Designing a minibinder for a DUF5659 domain-containing protein

The starting design is a helical minibinder of 92 residues that lays a long loop along a strand of its target, a DUF5659 domain-containing protein, and rests its fourth helix on the adjoining sheet. All structures and binding effects here are computed, and none has been tested by experiment.

Target sequence: MMKKLTSFTKLTTGEGVRIAFTFSEVDEMGKLISQNNKGNFILVDDAIKAKIDDIEKFINENFLADQEV

Starting binder: SLEREVVEADREVRRAIREAGDDPRKIREAIEYTISLFENLERQGPVSPESMERLESAAKVALAAAGVKMSGPFGRPNVGVLISALEVALEQ

The two are predicted to dock like this:
Amino acid sequence: MMKKLTSFTKLTTGEGVRIAFTFSEVDEMGKLISQNNKGNFILVDDAIKAKIDDIEKFINENFLADQEV
Amino acid sequence: SLEREVVEADREVRRAIREAGDDPRKIREAIEYTISLFENLERQGPVSPESMERLESAAKVALAAAGVKMSGPFGRPNVGVLISALEVALEQ
């Protein structure tokens, strides 16, 4: 049984940062066992927060420097 | 069709959020309603990219009403990740 991440989002709340995500499960033969499984957690790891923020910053600064408001 | 139901769900979410105003109890009810609408759509199968964009936009509006800013989704977006995000808002 393998769990495969399909999507995630970063949620900024008044209480901090949370990650919401979905995943699928496949067996050893590659057969889809389940999909649309959901989870979320409070992201307290500052190093992981920094990595997410750095990726967003890099993309925004180098590829999406659009000043539309 | 599923695409038509997406358009109607989008309208219903925005109406519910507008009617809730600043009332925290009504905002929670609107989030719960949004989840129920999205769960119904999720059960019907995958949505088109255009429909996914509509639902992402509607989810962002609903989350913002609850004081939650959504960044993403990333990867292979689906209705499920939006439902998961809306459930976080209920924990506020």
């Amino acid at each position: 049984m393998m769990k495969k991440l399909t999507s995630f989002t970063k949620l900024t709340t008044g209480e901090g940062v949370r990650i919401a995500f979905t995943f699928s499960e496949v067996d050893e033969m590659g057969k889809l066992i389940s999909q649309n499984n959901k989870g979320n957690f409070i992201l307290v790891d500052d190093a992981i927060k920094a990595k997410i923020d750095d990726i967003e910053k890099f993309i925004n600064e180098n590829f999406l420097a659009d000043q539309e408001v | 069709s599923l695409e038509r139901e997406v358009v109607e769900a989008d309208r219903e979410v925005r109406r519910a959020i507008r009617e809730a105003g600043d009332d925290p109890r009504k905002i929670r009810e609107a989030i719960e309603y949004t989840i129920s609408l999205f769960e119904n759509l999720e059960r019907q199968g995958p949505v088109s990219p255009e429909s996914m964009e509509r639902l992402e936009s509607a989810a962002k509006v609903a989350l913002a009403a609850a004081g939650v800013k959504m960044s993403g989704p990333f990867g292979r977006p689906n209705v499920g990740v939006l439902i998961s995000a809306l459930e976080v808002a209920l924990e506020q």

In the binder's loop, Lys69, Ser71, Phe74 and Arg76 pair backbone to backbone with target Thr12, Lys10, Phe8 and Thr6. Binder Val68, Met70, Ala85 and Val88 gather around target Leu11, while binder Glu42 and Glu91 form salt bridges with target Lys38 and Arg18.

Each design is compared with the baseline, the best design so far. Substituted residues always belong to the binder, and the partners they touch belong to the target.

Q: Do valine in place of Arg76 and leucine in place of Ile83 raise binding?

A: Arg76 pairs with Thr6, and Ile83 leans on Lys38. Predicted binding is flat, so the baseline stays. Both contacts survive, as suits a backbone bond and a swap between similar hydrophobic side chains.

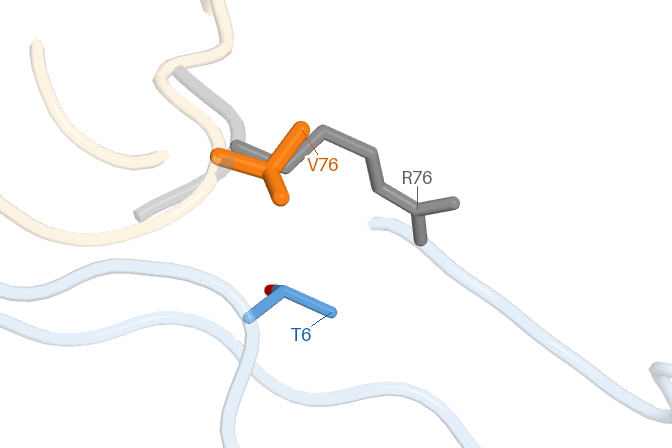
Valine (orange) in place of Arg76 (gray), beside target Thr6 (blue). Throughout, dashed lines are the polar contacts of just the one model drawn; the text goes by what most predictions agree on, which may be fewer bonds.

Q: Suppose tryptophan replaces Phe74 and threonine replaces Ser84. What happens?

A: Phe74 lies against Phe8, while Ser84 touches Lys38 and hydrogen-bonds to the Gly39 backbone. Predicted binding improves, and this becomes the baseline. Trp74 additionally reaches Thr9, Lys10 and Ile52, and Thr84 trades the Gly39 bond for contact with Ala20. The larger ring and added methyl group may both bury more surface.

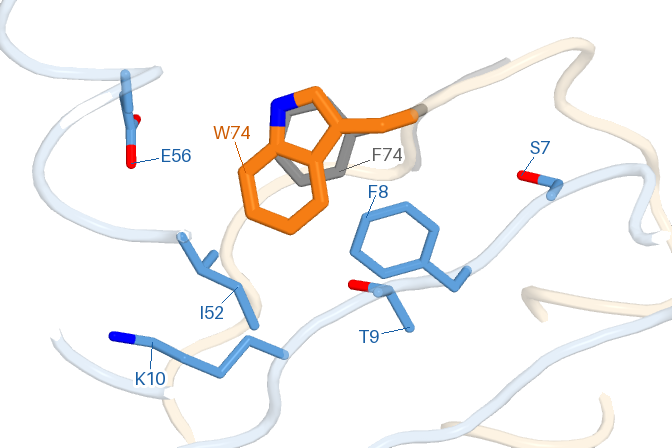
Tryptophan in place of Phe74, with target Phe8, Thr9, Lys10 and Ile52.

Q: How do serine in place of Lys69 and alanine in place of Trp74 change binding?

A: Lys69 pairs with Thr12, and Trp74 bridges Phe8 and Ile52. The pair sharply erodes predicted binding. Backbone bonds persist, but Ala74 rests against Phe8 alone, suggesting that pairing cannot make up for the missing ring.

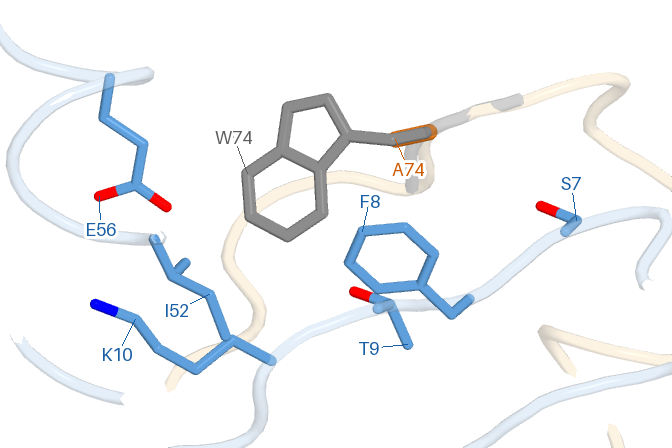
Alanine in place of Trp74, with target Phe8 and Ile52.

Q: Should a design with glutamate in place of both Pro24 and Lys69, phenylalanine for Trp74 and aspartate for Thr84 bind worse than the baseline?

A: Pro24 has no steady partner, Lys69 pairs with Thr12, Trp74 reaches Ile52, and Thr84 meets Ala20 and Lys38. Yes, it is predicted to be far worse. Phe74 touches Glu56 but loses Thr9, Lys10 and Ile52. Asp84 adds bonds to Gly39 and Asn40, which may not repay the lost packing and the cost of burying a charge.

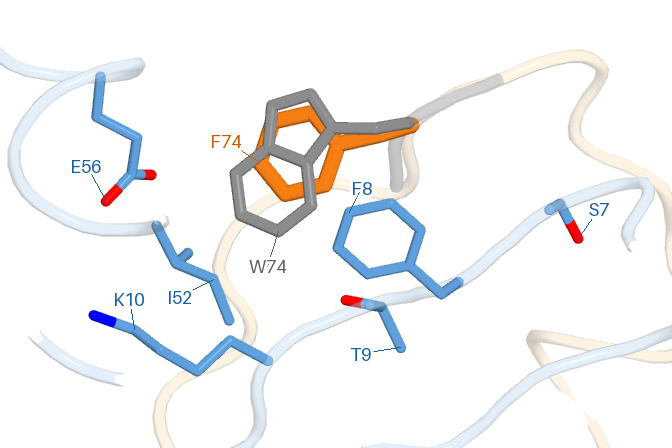
Phenylalanine in place of Trp74, with target Phe8, Ile52 and Glu56.

Q: Do valine in place of Pro73, threonine for Arg76 and serine for Ala85 raise binding?

A: Pro73 grazes the target strand, Arg76 pairs with Thr6, and Ala85 touches Leu11. Predicted binding rises, and all three are carried forward. Their own contacts hold, but binder Ser71 and Gly72 gain hydrogen bonds to the strand while Trp74 gives up some contact there. Removing proline's constraint may let the loop resettle.

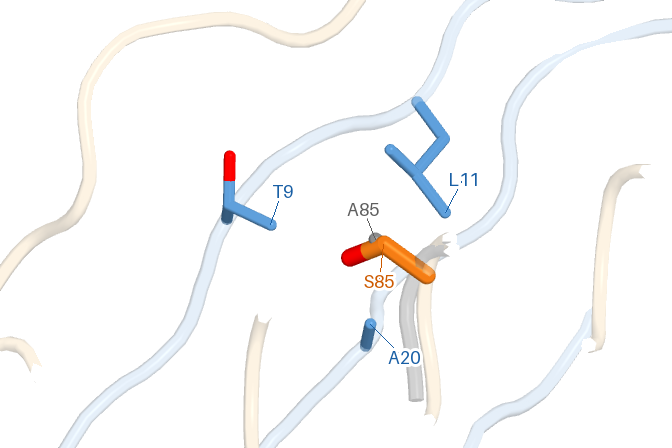
Serine in place of Ala85, with target Thr9, Leu11 and Ala20.

Q: What would happen with leucine in place of Val88 and histidine in place of Glu91?

A: Val88 sits among Leu11, Arg18 and Asn40, and Glu91 bridges to Arg18. Modelled binding weakens greatly. Leu88 keeps the same partners, but the salt bridge goes, as does a bond from binder Thr84 to Asn40. Either crowding by leucine or the lost charge pair could contribute.

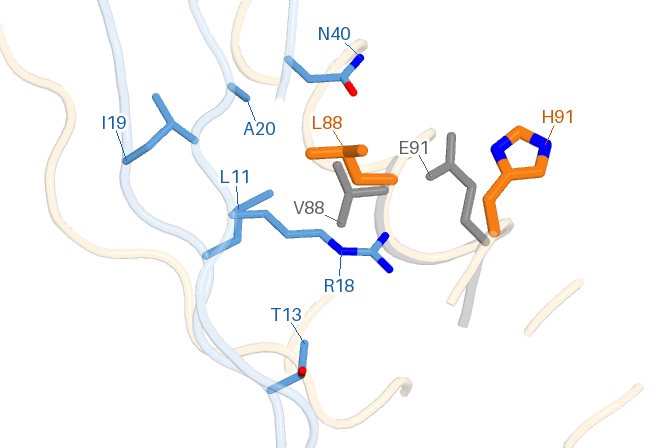
Leucine for Val88 and histidine for Glu91, with target Leu11, Arg18 and Asn40.

Q: What do lysine in place of Leu63 and isoleucine in place of Met70 do to binding?

A: Leu63 brushes Leu11, and Met70 covers Thr9 and Leu11. They severely erode predicted binding, and the binder can no longer be placed reliably. A charge and a branched side chain may fit this hydrophobic patch poorly.

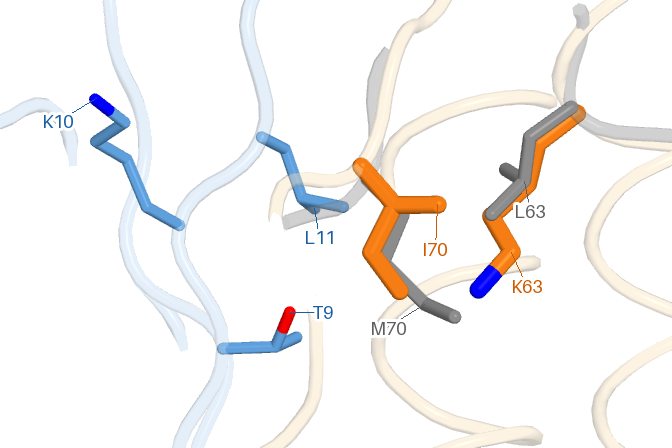
Isoleucine for Met70 and lysine for Leu63, with target Thr9, Lys10 and Leu11.

Q: Should tyrosine in place of Gly67, arginine for both Lys69 and Gly80, and tryptophan for Val81 weaken binding?

A: Both glycines skim the target, Lys69 pairs with Thr12, and Val81 meets Phe8 and Ala20. Yes, a large loss is predicted. No dependable arrangement emerges, so overcrowding is only a guess.

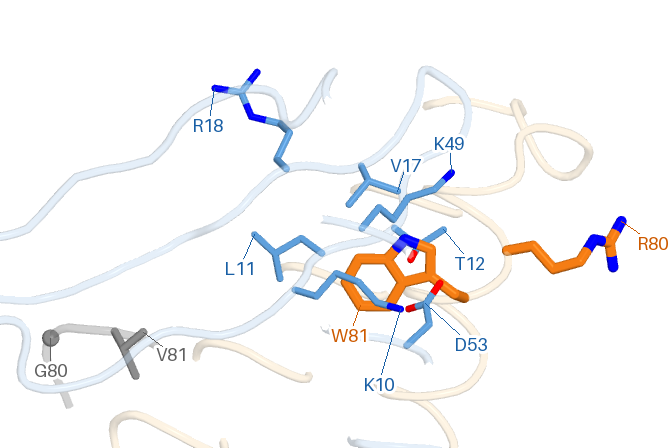
Tryptophan for Val81 and arginine for Gly80, overlaid on the baseline pose, with target Lys10, Leu11 and Arg18.

Q: Do tyrosine in place of Gly67 and tryptophan in place of Gly80 raise binding?

A: Gly67 lightly touches Thr12 through Gly14, and Gly80 grazes Thr22 and Lys38. No, predicted binding falls steeply, and the binder's position is uncertain. One or both sites may need glycine's small size or backbone freedom.

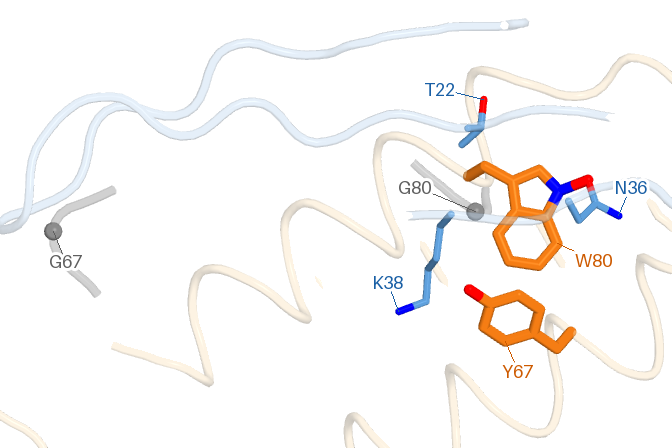
Tryptophan for Gly80 and tyrosine for Gly67, with target Thr22, Asn36 and Lys38.

Q: Suppose leucine replaces Val73 and asparagine replaces Thr84. What follows?

A: Val73 skims the strand, while Thr84 touches Ala20 and Lys38 and bonds to Asn40. Binding is expected to weaken greatly. Asn84 adds bonds to the Phe21 and Gly39 backbones, but binder Ser71 loses bonds to Thr9 and Lys10. The helix's gain may come at the loop's expense.

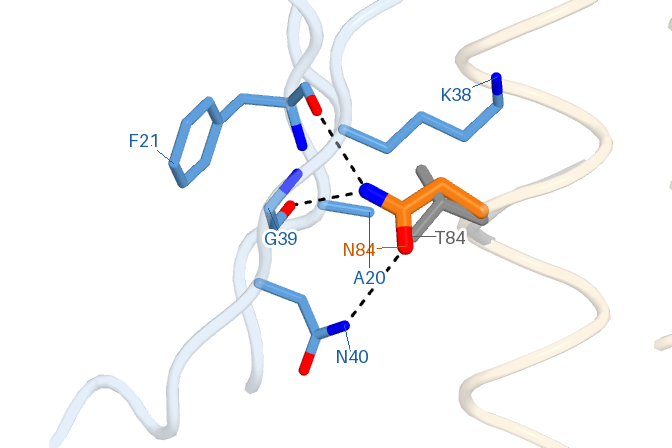
Asparagine in place of Thr84, with target Phe21, Gly39 and Asn40.

Q: How do asparagine in place of Gly67, valine for Gly72, isoleucine for Trp74 and histidine for Gln92 affect binding?

A: Gly67 grazes Thr13, Gln92 rests on it, Gly72 bonds to Thr9, and Trp74 now covers Phe8, Ile52, Ile55 and Glu56. Predicted binding declines. His92 adds Glu15, but Val72 loses the Thr9 bond and Ile74 keeps only Phe8, losses that probably outweigh the gain.

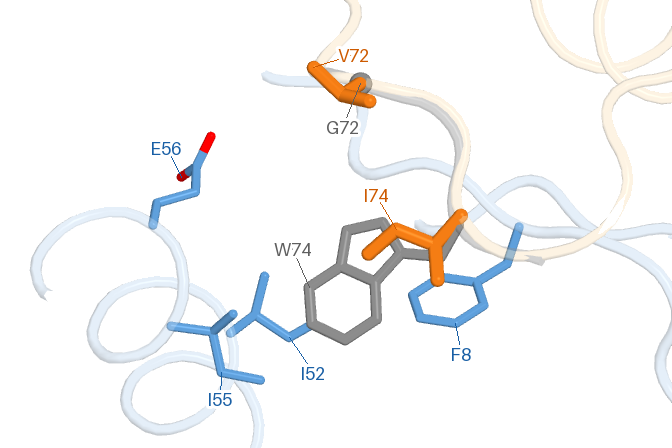
Isoleucine for Trp74 and valine for Gly72, with target Phe8, Ile52, Ile55 and Glu56.

Q: Should a design with arginine in place of Lys60, proline for Val79, leucine for Val81 and glutamine for Glu91 bind worse?

A: Lys60 and Val79 lack steady partners, Val81 meets Phe8 and Ala20, and Glu91 bridges to Arg18. No, it is predicted to bind better, and it becomes the baseline. Leu81 adds Thr9, Phe21 and Thr22, a plausible source of the gain, though it is not tested alone. The Arg18 salt bridge disappears, so it seems dispensable here.

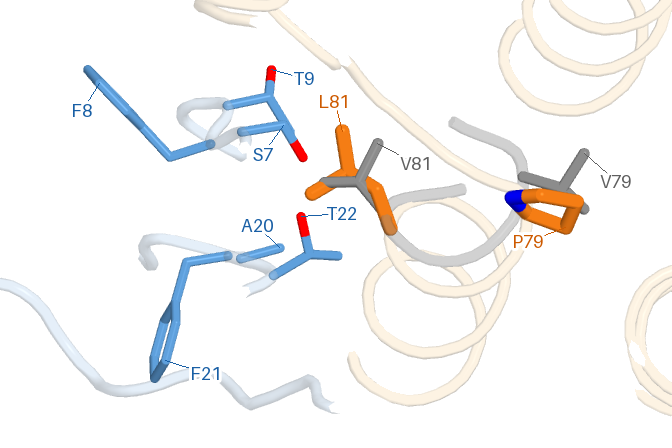
Leucine for Val81 and proline for Val79, with target Phe8, Ala20, Phe21 and Thr22.

Q: Do histidine in place of Met70, isoleucine for Gly72 and arginine for Gln92 raise binding?

A: Met70 covers Thr9 and Leu11, Gly72 bonds to Thr9, and Gln92 bonds to Thr13. No, computed binding drops sharply. Ile72 gains Lys10, Ile55 and Glu56, and Arg92 forms a salt bridge with Glu15, but binder Trp74 loses Ile52 and Ile55. Isoleucine may displace the ring from the target helix.

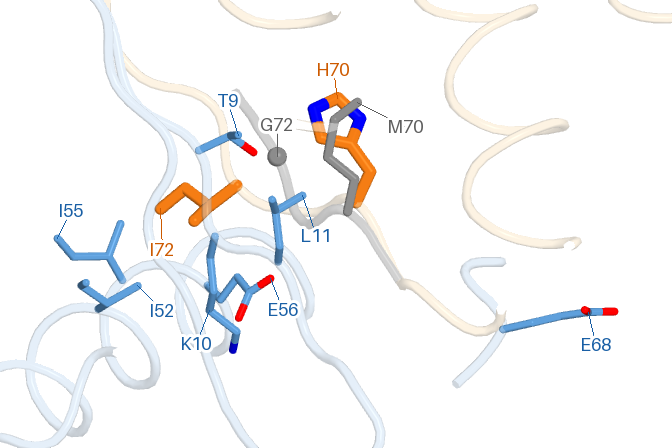
Isoleucine for Gly72 and histidine for Met70, with target Thr9, Lys10, Ile55 and Glu56.

Q: What would happen with phenylalanine in place of Trp74, arginine for Thr76, valine for Leu81 and serine for Thr84?

A: Trp74 touches Ile52 and bonds to Glu56, Thr76 pairs with Thr6, and Leu81 and Thr84 share Ala20. Restoring these starting residues weakens predicted binding. Phe74 loses Ile52 and the Glu56 bond, Val81 touches only Phe8, and Ser84 bonds only to Gly39. The smaller side chains probably leave the interface underfilled.

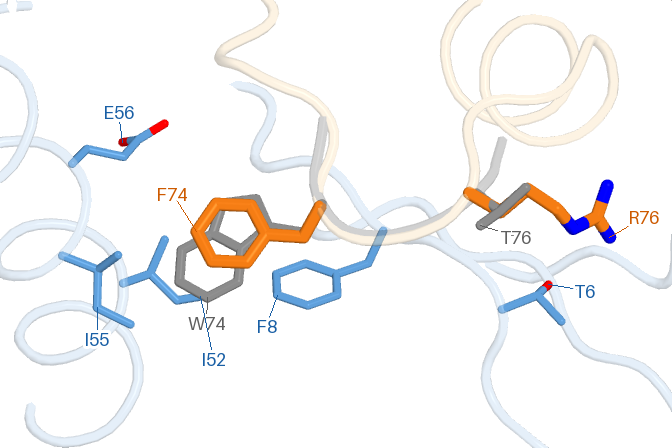
Phenylalanine for Trp74 and arginine for Thr76, with target Thr6, Phe8, Ile52 and Glu56.

Q: How do aspartate in place of Asn78 and valine in place of Leu81 change binding?

A: Asn78 brushes Thr22 and Gln35, while Leu81 spans two target strands. The pair heavily erodes modelled binding. Val81 loses Thr9, Phe21 and Thr22. Asp78 remains peripheral, and its contacts do not show whether the charge adds a penalty.

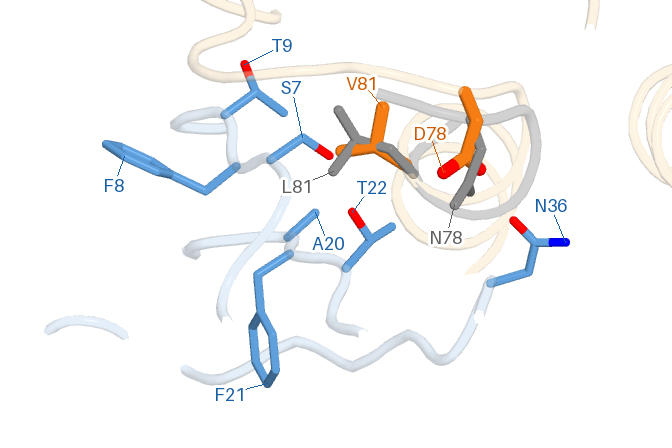
Valine for Leu81 and aspartate for Asn78, with target Thr9, Phe21 and Thr22.

Q: Should phenylalanine in place of Leu63, leucine for Val68, isoleucine for Gly75 and glycine for Thr76 weaken binding?

A: Leu63 and Gly75 graze the strand, Val68 touches Leu11 and Thr13, and Thr76 pairs with Thr6. Yes, the prediction is far worse, with no trustworthy placement. Crowding near Leu11 or a reshaped loop could be responsible.

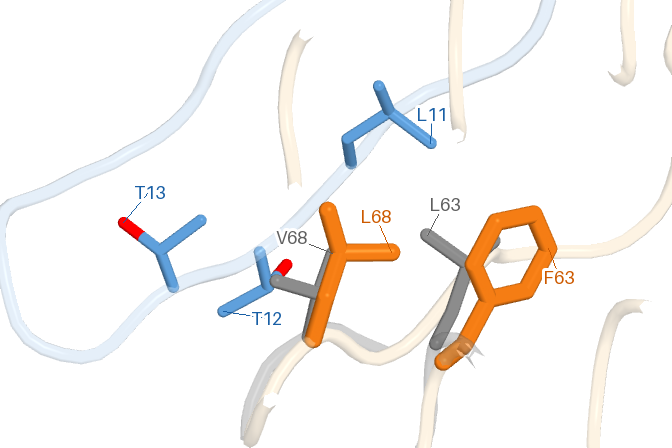
Leucine for Val68 and phenylalanine for Leu63, with target Leu11, Thr12 and Thr13.

Q: Do serine in place of Glu50, proline for Met70 and valine for Leu81 raise binding?

A: Glu50 has no steady partner, Met70 covers Thr9 and Leu11, and Leu81 reaches across to Thr22. No, they lower predicted binding. Pro70 only skims the strand and Val81 retreats to Phe8 and Ala20, so thinner packing is the likely cause.

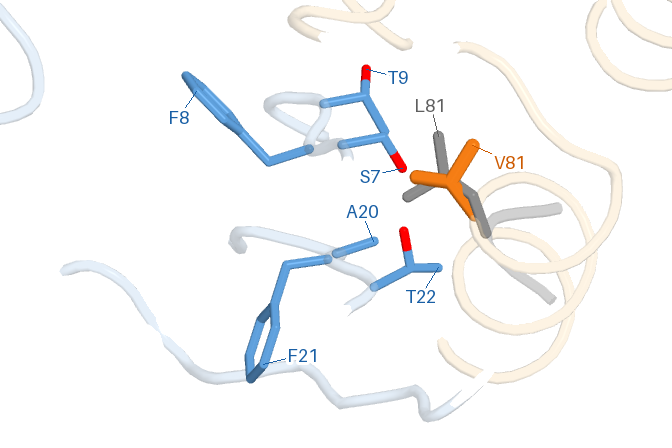
Valine in place of Leu81, with target Phe8, Ala20 and Thr22.

Q: Suppose aspartate replaces Ser71 and methionine replaces Ser85. What happens?

A: Ser71 hydrogen-bonds to Thr9 and Lys10, and Ser85 touches Leu11. Predicted binding weakens greatly. Asp71 gains a bond to Thr12 but loses much of serine's network. Met85 reaches Thr9 as binder Met70 and Leu81 lose it, suggesting that it crowds its neighbours.

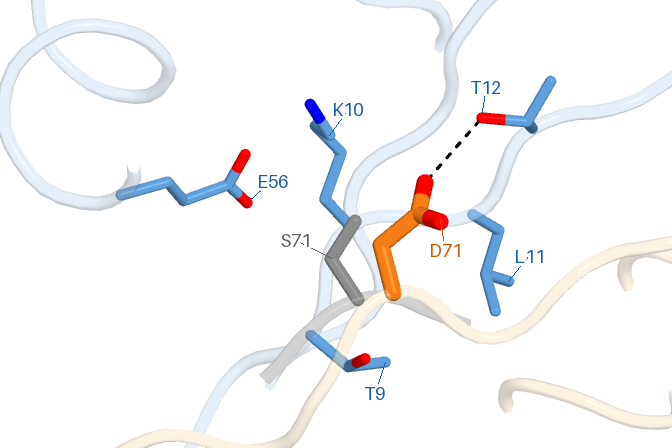
Aspartate in place of Ser71, with target Thr9, Lys10 and Thr12.

Q: How does binding change with arginine in place of each of Gly67, Val68 and Trp74, and histidine for Pro77?

A: Gly67 and Pro77 make glancing contact, Val68 rests on Leu11 and Thr13, and Trp74 lies between strand and helix. Computed binding erodes severely, leaving no reliable structure to read. Charged side chains probably suit the two hydrophobic sites poorly.

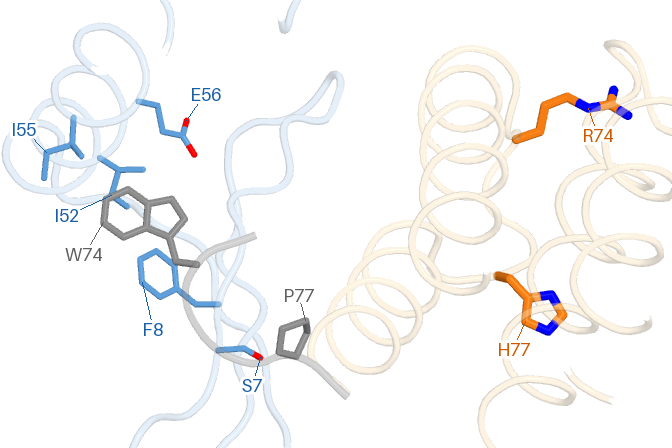
Arginine for Trp74 and histidine for Pro77, overlaid on the baseline pose, with target Ser7, Phe8 and Ile52.

The best design carries Arg60, Val73, Trp74, Thr76, Pro79, Leu81, Thr84, Ser85 and Gln91. It is predicted to bind far better than the start, with a confidently modelled interface.

Final binder: SLEREVVEADREVRRAIREAGDDPRKIREAIEYTISLFENLERQGPVSPESMERLESAARVALAAAGVKMSGVWGTPNPGLLITSLEVALQQ

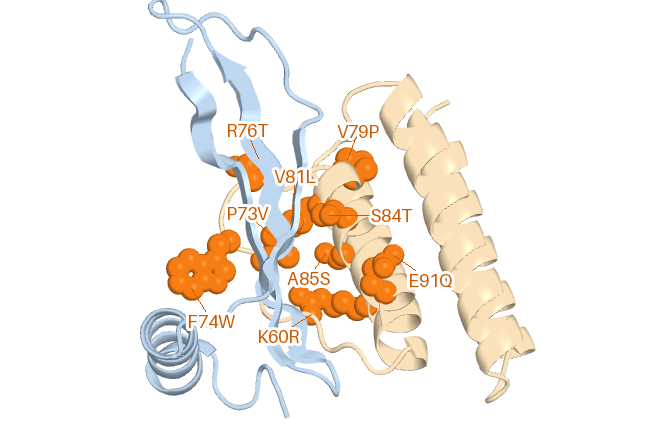
The final complex, with the target pale blue, the binder pale orange and side chains that differ from the start as orange spheres.

The predictions favor a binder loop whose backbone at positions 69, 71, 74 and 76 pairs with the target strand from Thr6 to Thr12, supported by serine at 71 and glycine at 72. They favor tryptophan at 74, which can cover target Phe8, Ile52 and Ile55 while bonding to Glu56, and leucine at 81 to span the sheet. Binder Val68, Met70, Val88 and a small residue at 85 suit target Leu11, and threonine at 84 offers both packing and a hydrogen bond.

Because substitutions come in groups, these individual preferences are inferences. The predictions argue against shrinking binder positions 74 or 81, enlarging the interface glycines, and adding charge or bulk around target Leu11. Extra hydrogen bonds and salt bridges do not appear to compensate when the loop or the main packing is disturbed.